Side-chain swaps in a minibinder against a TetR family regulator

The target is a TetR family transcriptional regulator from Lacticaseibacillus.

Target sequence: MYQNLPQAKQERVEAALLKEFSTHALADAQVARIVSTANIARGAFYHYFSDLQDAYLYLFGQVMQAVHRNVPKSGDMYQATADFVNGAVDSEYHDLLRQHFAHNAAMLPSHQPTVDLPPIAWAQMTLCHETIRLSLIDSEHKAQHLANLKHALAKLAE

Starting binder sequence: MRRSRRIYRRYLRRLVAYYADDDDDDDDDEQAELFLIVILRFLPGITSDELRDLISEFRRLRRRRR

The two are predicted to dock like this:
């Protein structure tokens, strides 16, 4: 089982997954490249993960945990969004997160979790989510996306 | 085959605990919950039932710390 492997082998597998999913959309990912990069047998991949989507979920959880280690907590929606965006764009994981929003979210099984929010809260959540998406895909205009968010959130708070 | 999913679900609970850990002063429970929802909604593989359970866990943790 994957979680009981020596740390060095876990690191090789995670690095191989990161390389594959950062440089190829999930739809184009190949187990063959992953196992070659990680120096493991193809059968070992399938003992660790049931398929590429399963490996993607695993990697995404590890990456997000790493990103959050360097992001300050805030109870303020604008500041929390800005801190997360800046941490994500500046991290070694930016390409993976960009691939996620640009290509992979549409490829995942069709489910969009519903949440029952009052209209203003729903708008705040939606604006922050869209700002994160735009800032990862169009990071050259990150400052403009964040400025737009700040103004919009201020208007909703009136 | 369910071990990687178990690892992912453990991460999700740790993420909830991370955001529930209250750093005093101006920490707004409503705003913190809302940002957790922002993060959870872009993560892959979370069903609506799982999201509701994670939000309930967040609220429970915040009550215990207060």

All structures and outcomes described here are computed predictions, not measurements.

Introducing I7T/D28L/L51H into the binder leaves its predicted affinity about the same. In the binder's first helix, T7 still lies against target Y58 and hydrogen-bonds to target Q3, where isoleucine only packed. L28 settles onto target G75, and H51 reaches target H111 as well as P113. These additions bring no net gain, so the starting design remains the parent, the best design so far and the basis of the next mutant.

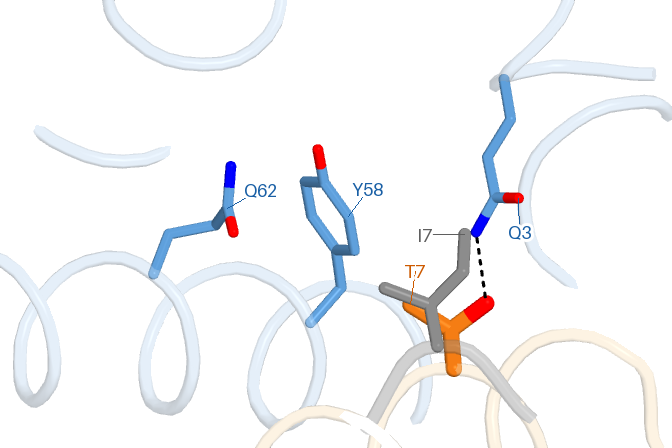
I7T beside target Q3, Y58 and Q62, with the old side chain gray, the new one orange and target residues blue. In every panel, a dashed line is a polar contact in that particular model; some don't hold up in repeat predictions, and the text doesn't count them.

The predicted affinity conferred by D28N/L34Y/V38I trails that of the parent. In the second helix, Y34 keeps leucine's contacts with target M77, L117, A121 and M125 but loses Q124, while I38 meets the same partners as valine. N28 makes no lasting contact. The largely nonpolar patch may suit the smaller originals better, though no single swap can be blamed.

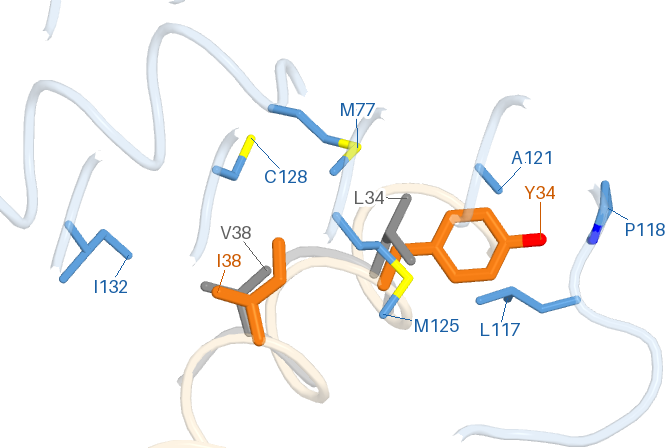
L34Y and V38I among target M77, L117, A121, M125 and C128.

In the I39E mutant, modelled binding is about as strong as in the parent. This second-helix position gives up target F84 to lie against M64 and hydrogen-bond to H68. Binder Y19 meanwhile loses its own hydrogen bond to that histidine, so the gains and losses may cancel.

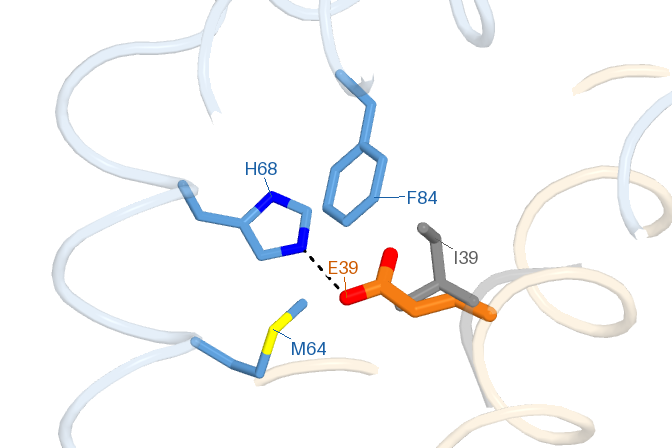
I39E with target M64, H68 and F84.

The Y18F/D27E/S48Q mutant shows essentially unchanged binding in the prediction. Without its hydroxyl, the first-helix ring at 18 no longer hydrogen-bonds to the target backbone at H68 and V71, yet it still rests on H68 and K73. E27 has no stable partner, and Q48, like serine, bonds to the backbone of target T114.

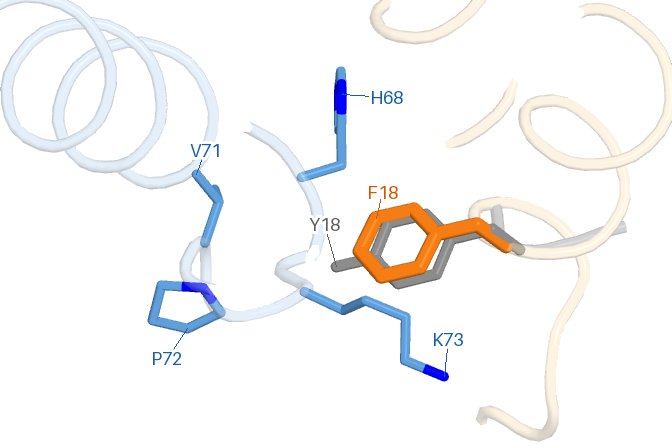
Y18F near target H68, V71, P72 and K73.

If the binder undergoes D23Q, its complex is expected to form about as readily. Removing this loop charge reduces a salt bridge with target K73 to a glancing contact. The bridge seems to contribute little, as is common for ion pairs that compete with water.

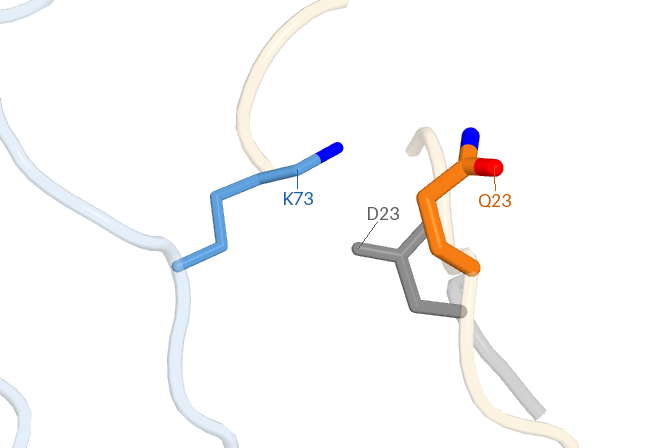
D23Q and target K73.

Y11S is likely an improvement. The first-helix tyrosine lay across target G61, M64 and Q65, whereas serine keeps the G61 contact and hydrogen-bonds to Q65 through its own backbone. Binder F42 also gains target I132, while binder Q31 lets go of M77. A small residue plausibly lets the binder helix sit more comfortably against the target helix. This mutant becomes the parent.

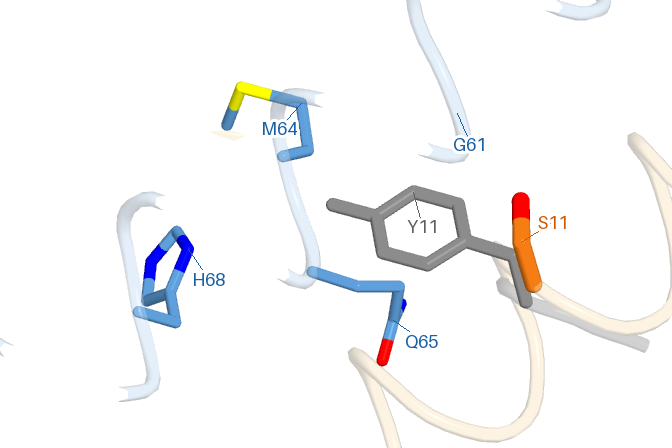
Y11S facing target G61, M64, Q65 and H68.

Introducing Y8F into the new parent lowers its predicted affinity. Either ring at this first-helix position rests on target L57 and G61, so the local contacts do not explain the drop. Elsewhere some hydrogen bonds appear and some packing disappears, including that of binder F42 against target F60. Tyrosine stays.

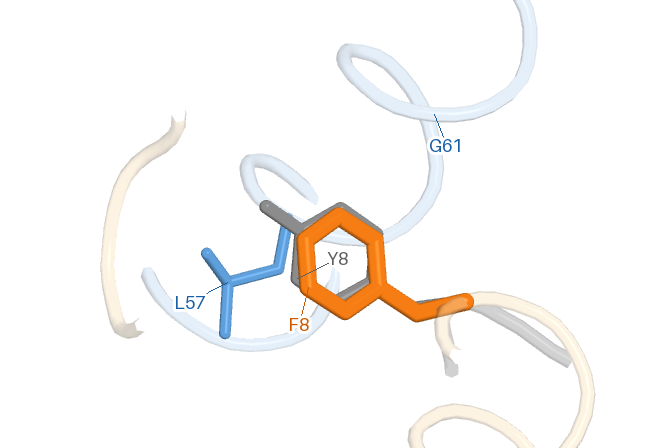
Y8F beside target L57 and G61.

The computed affinity conferred by R3P/S4G/Y18F exceeds that of the parent. At the start of the first helix, position 3 leaves target Q3 and position 4 leaves target F49. The backbone at binder G4 and R5 now hydrogen-bonds to target D54, and binder R2 forms a salt bridge with target D51. F18 stays against target H68 and K73 without the former hydrogen bonds.

The first turn of a helix has free amide groups that suit an aspartate, and proline and glycine may help present them. Since Y18F also appeared in a neutral mutant, this end of the helix is the likelier source of the gain, but no swap is isolated. All three are carried forward.

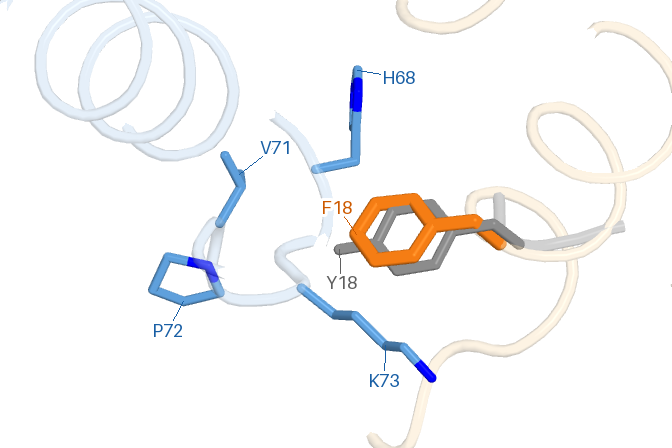
Y18F with target H68, V71, P72 and K73.

In the L15I mutant, the predicted bond with the target is about as strong as in the parent. The branched isomer shifts this first-helix contact from target H68 to M64, apparently an even trade.

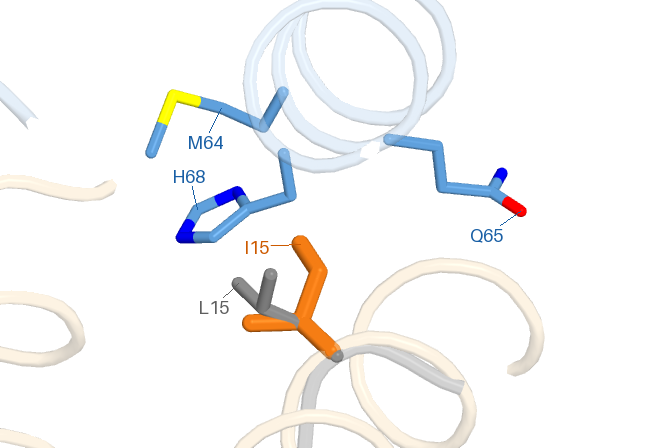
L15I near target M64, Q65 and H68.

The D22V/F35M/L51F mutant shows little change in modelled binding. V22 reaches the target loop from K73 to G75, where aspartate had no settled contact, and F51 adds target H111. In the second helix, M35 keeps target A80 and T81 but loses M77. Extra nonpolar contact along the loops gives no net advantage in this combination.

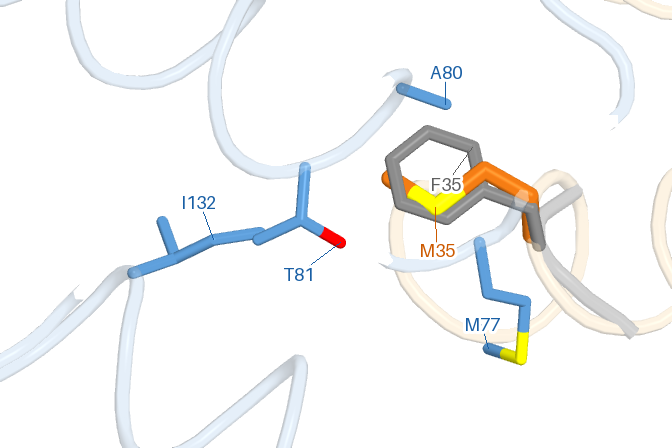
F35M among target M77, A80, T81 and I132.

If the binder undergoes L15I/Q31N/F42L, the complex is predicted to form about as readily. Binder F42, at the end of the second helix, sits in a hydrophobic pocket lined by target F60, M64, F84, F101, H129 and I132. Leucine loses F60, M64 and a backbone hydrogen bond to target H100. I15 moves onto M64 and N31 bonds to the backbone of target G75, which may compensate.

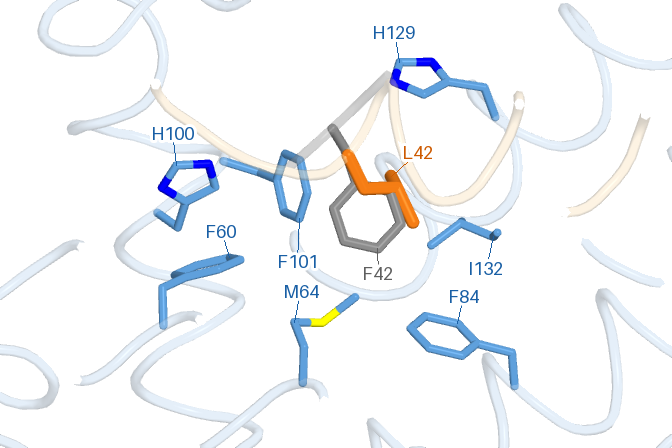
F42L with target F60, M64, F84, H100, F101, H129 and I132.

F18W/F35H/P44E is likely a large setback. P44, in the loop after the second helix, nestles among target Y56, L57, F60, H100 and L108, whereas glutamate touches only A105. Neighbouring binder residues L43 and G45 lose their backbone hydrogen bonds to target S110 and L108. A charge is probably unwelcome in this mostly nonpolar site, and proline's rigidity may shape the loop. However, W18 also loses target H68 and H35 loses target T81, so the damage may be shared.

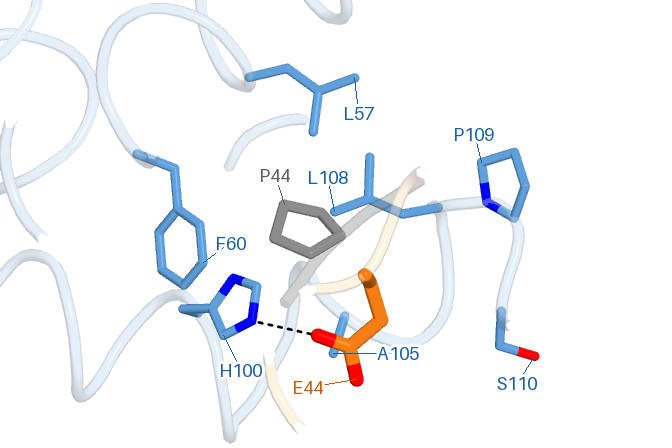
P44E near target L57, F60, H100, A105, L108 and S110.

Introducing L40Y/F42M/S48G roughly preserves the binder's predicted affinity. M42 retains target M64, F84 and F101 and the backbone bond to H100, while giving up F60, H129 and I132. Y40 only grazes the target, as leucine did, and G48 loosens the contact with target H111. A flexible nonpolar chain seems adequate for the pocket.

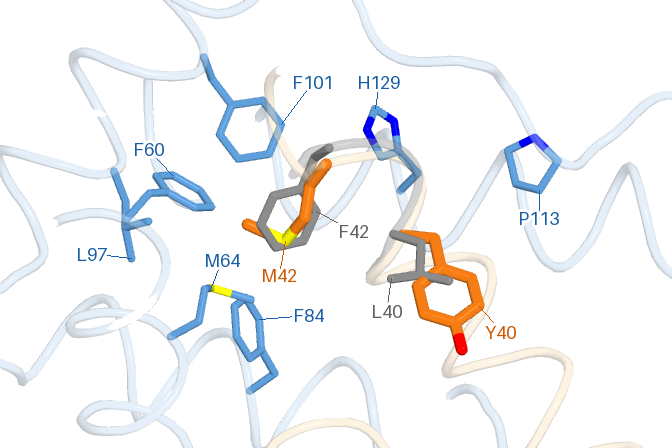
F42M and L40Y with target F60, M64, F84, F101, P113 and H129.

The modelled affinity conferred by L51F about equals that of the parent. This third-helix side chain moves from target P113 to the adjacent Q112, suggesting that the loop offers a larger group nothing extra.

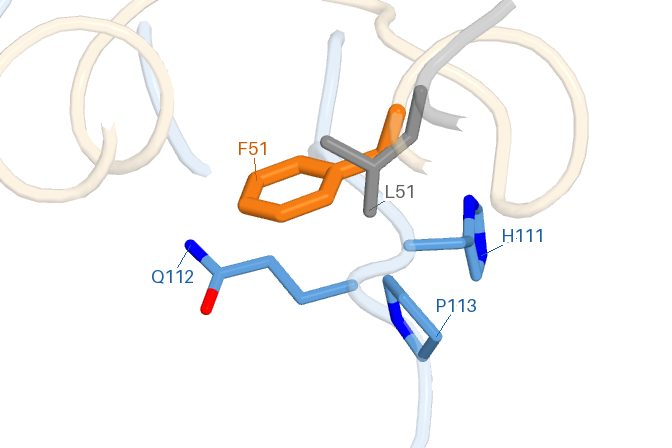
L51F beside target H111, Q112 and P113.

In the P3L/R14Q/F42W mutant, predicted binding is weaker than in the parent. W42 adds packing against target L97 and H100 but loses I132, and Q14 adds a hydrogen bond to target Q65. L3, like proline, only brushes the target, while binder R2 loses target S50. The indole may crowd the pocket, or losing proline may unsettle the start of the helix; the contacts do not decide between them.

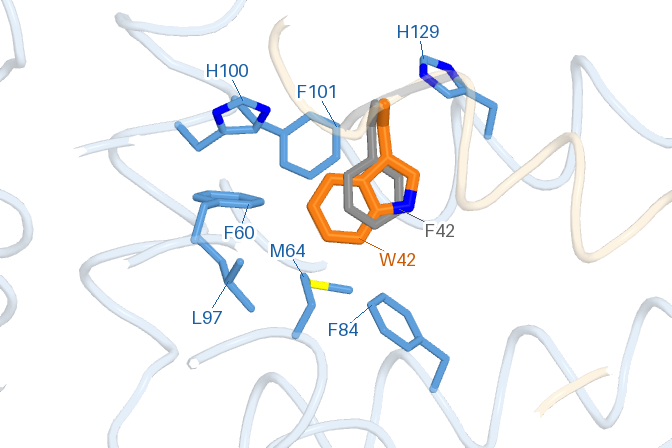
F42W among target F60, M64, F84, L97, H100, F101 and H129.

The S48Q mutant shows about the same computed binding as the parent. In the third helix, glutamine leans on target H111 just as serine does, and its added length finds no new partner.

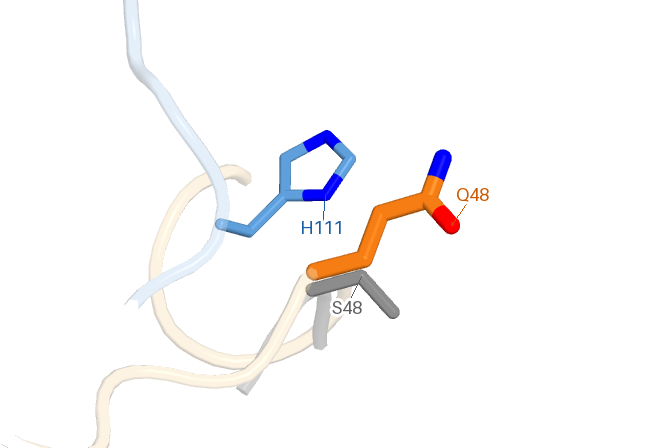
S48Q and target H111.

The best design overall carries R3P/S4G/Y11S/Y18F. It is predicted to bind better than the starting design, and its interface is modelled with confidence.

Final binder sequence: MRPGRRIYRRSLRRLVAFYADDDDDDDDDEQAELFLIVILRFLPGITSDELRDLISEFRRLRRRRR

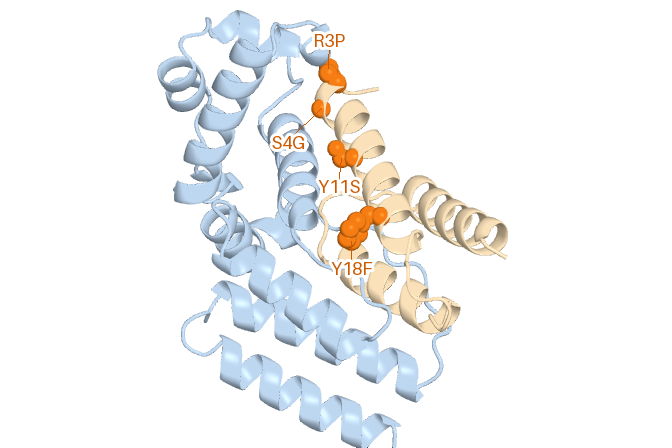
The whole final complex, with the target pale blue, the binder pale orange and side chains that differ from the start as orange spheres.

The predictions favor a binder with a nonpolar core along its second helix and the following loop. Binder L34, F35 and V38 cover the target surface around M77 and M125, F42 occupies the pocket at target F84 and F101, and P44 sits beside target L57 and F60, with the nearby binder backbone bonded to target L108 and S110. Position 42 appears to accept phenylalanine, leucine or methionine, although the last two are seen only alongside other swaps.

Along the binder's first helix, the predictions favor tyrosine at 8, a small serine at 11 opposite target G61, and the combination of P3, G4 and F18, in which the helix begins against target D54 and a ring rests on target H68 and K73. Swaps at binder positions 15, 23, 39, 48 and 51 make little difference. The changes to avoid are Y8F and, on the less certain evidence of combined swaps, a charge in place of P44, tryptophan at 18 or 42, histidine at 35, and added bulk at 34 and 38.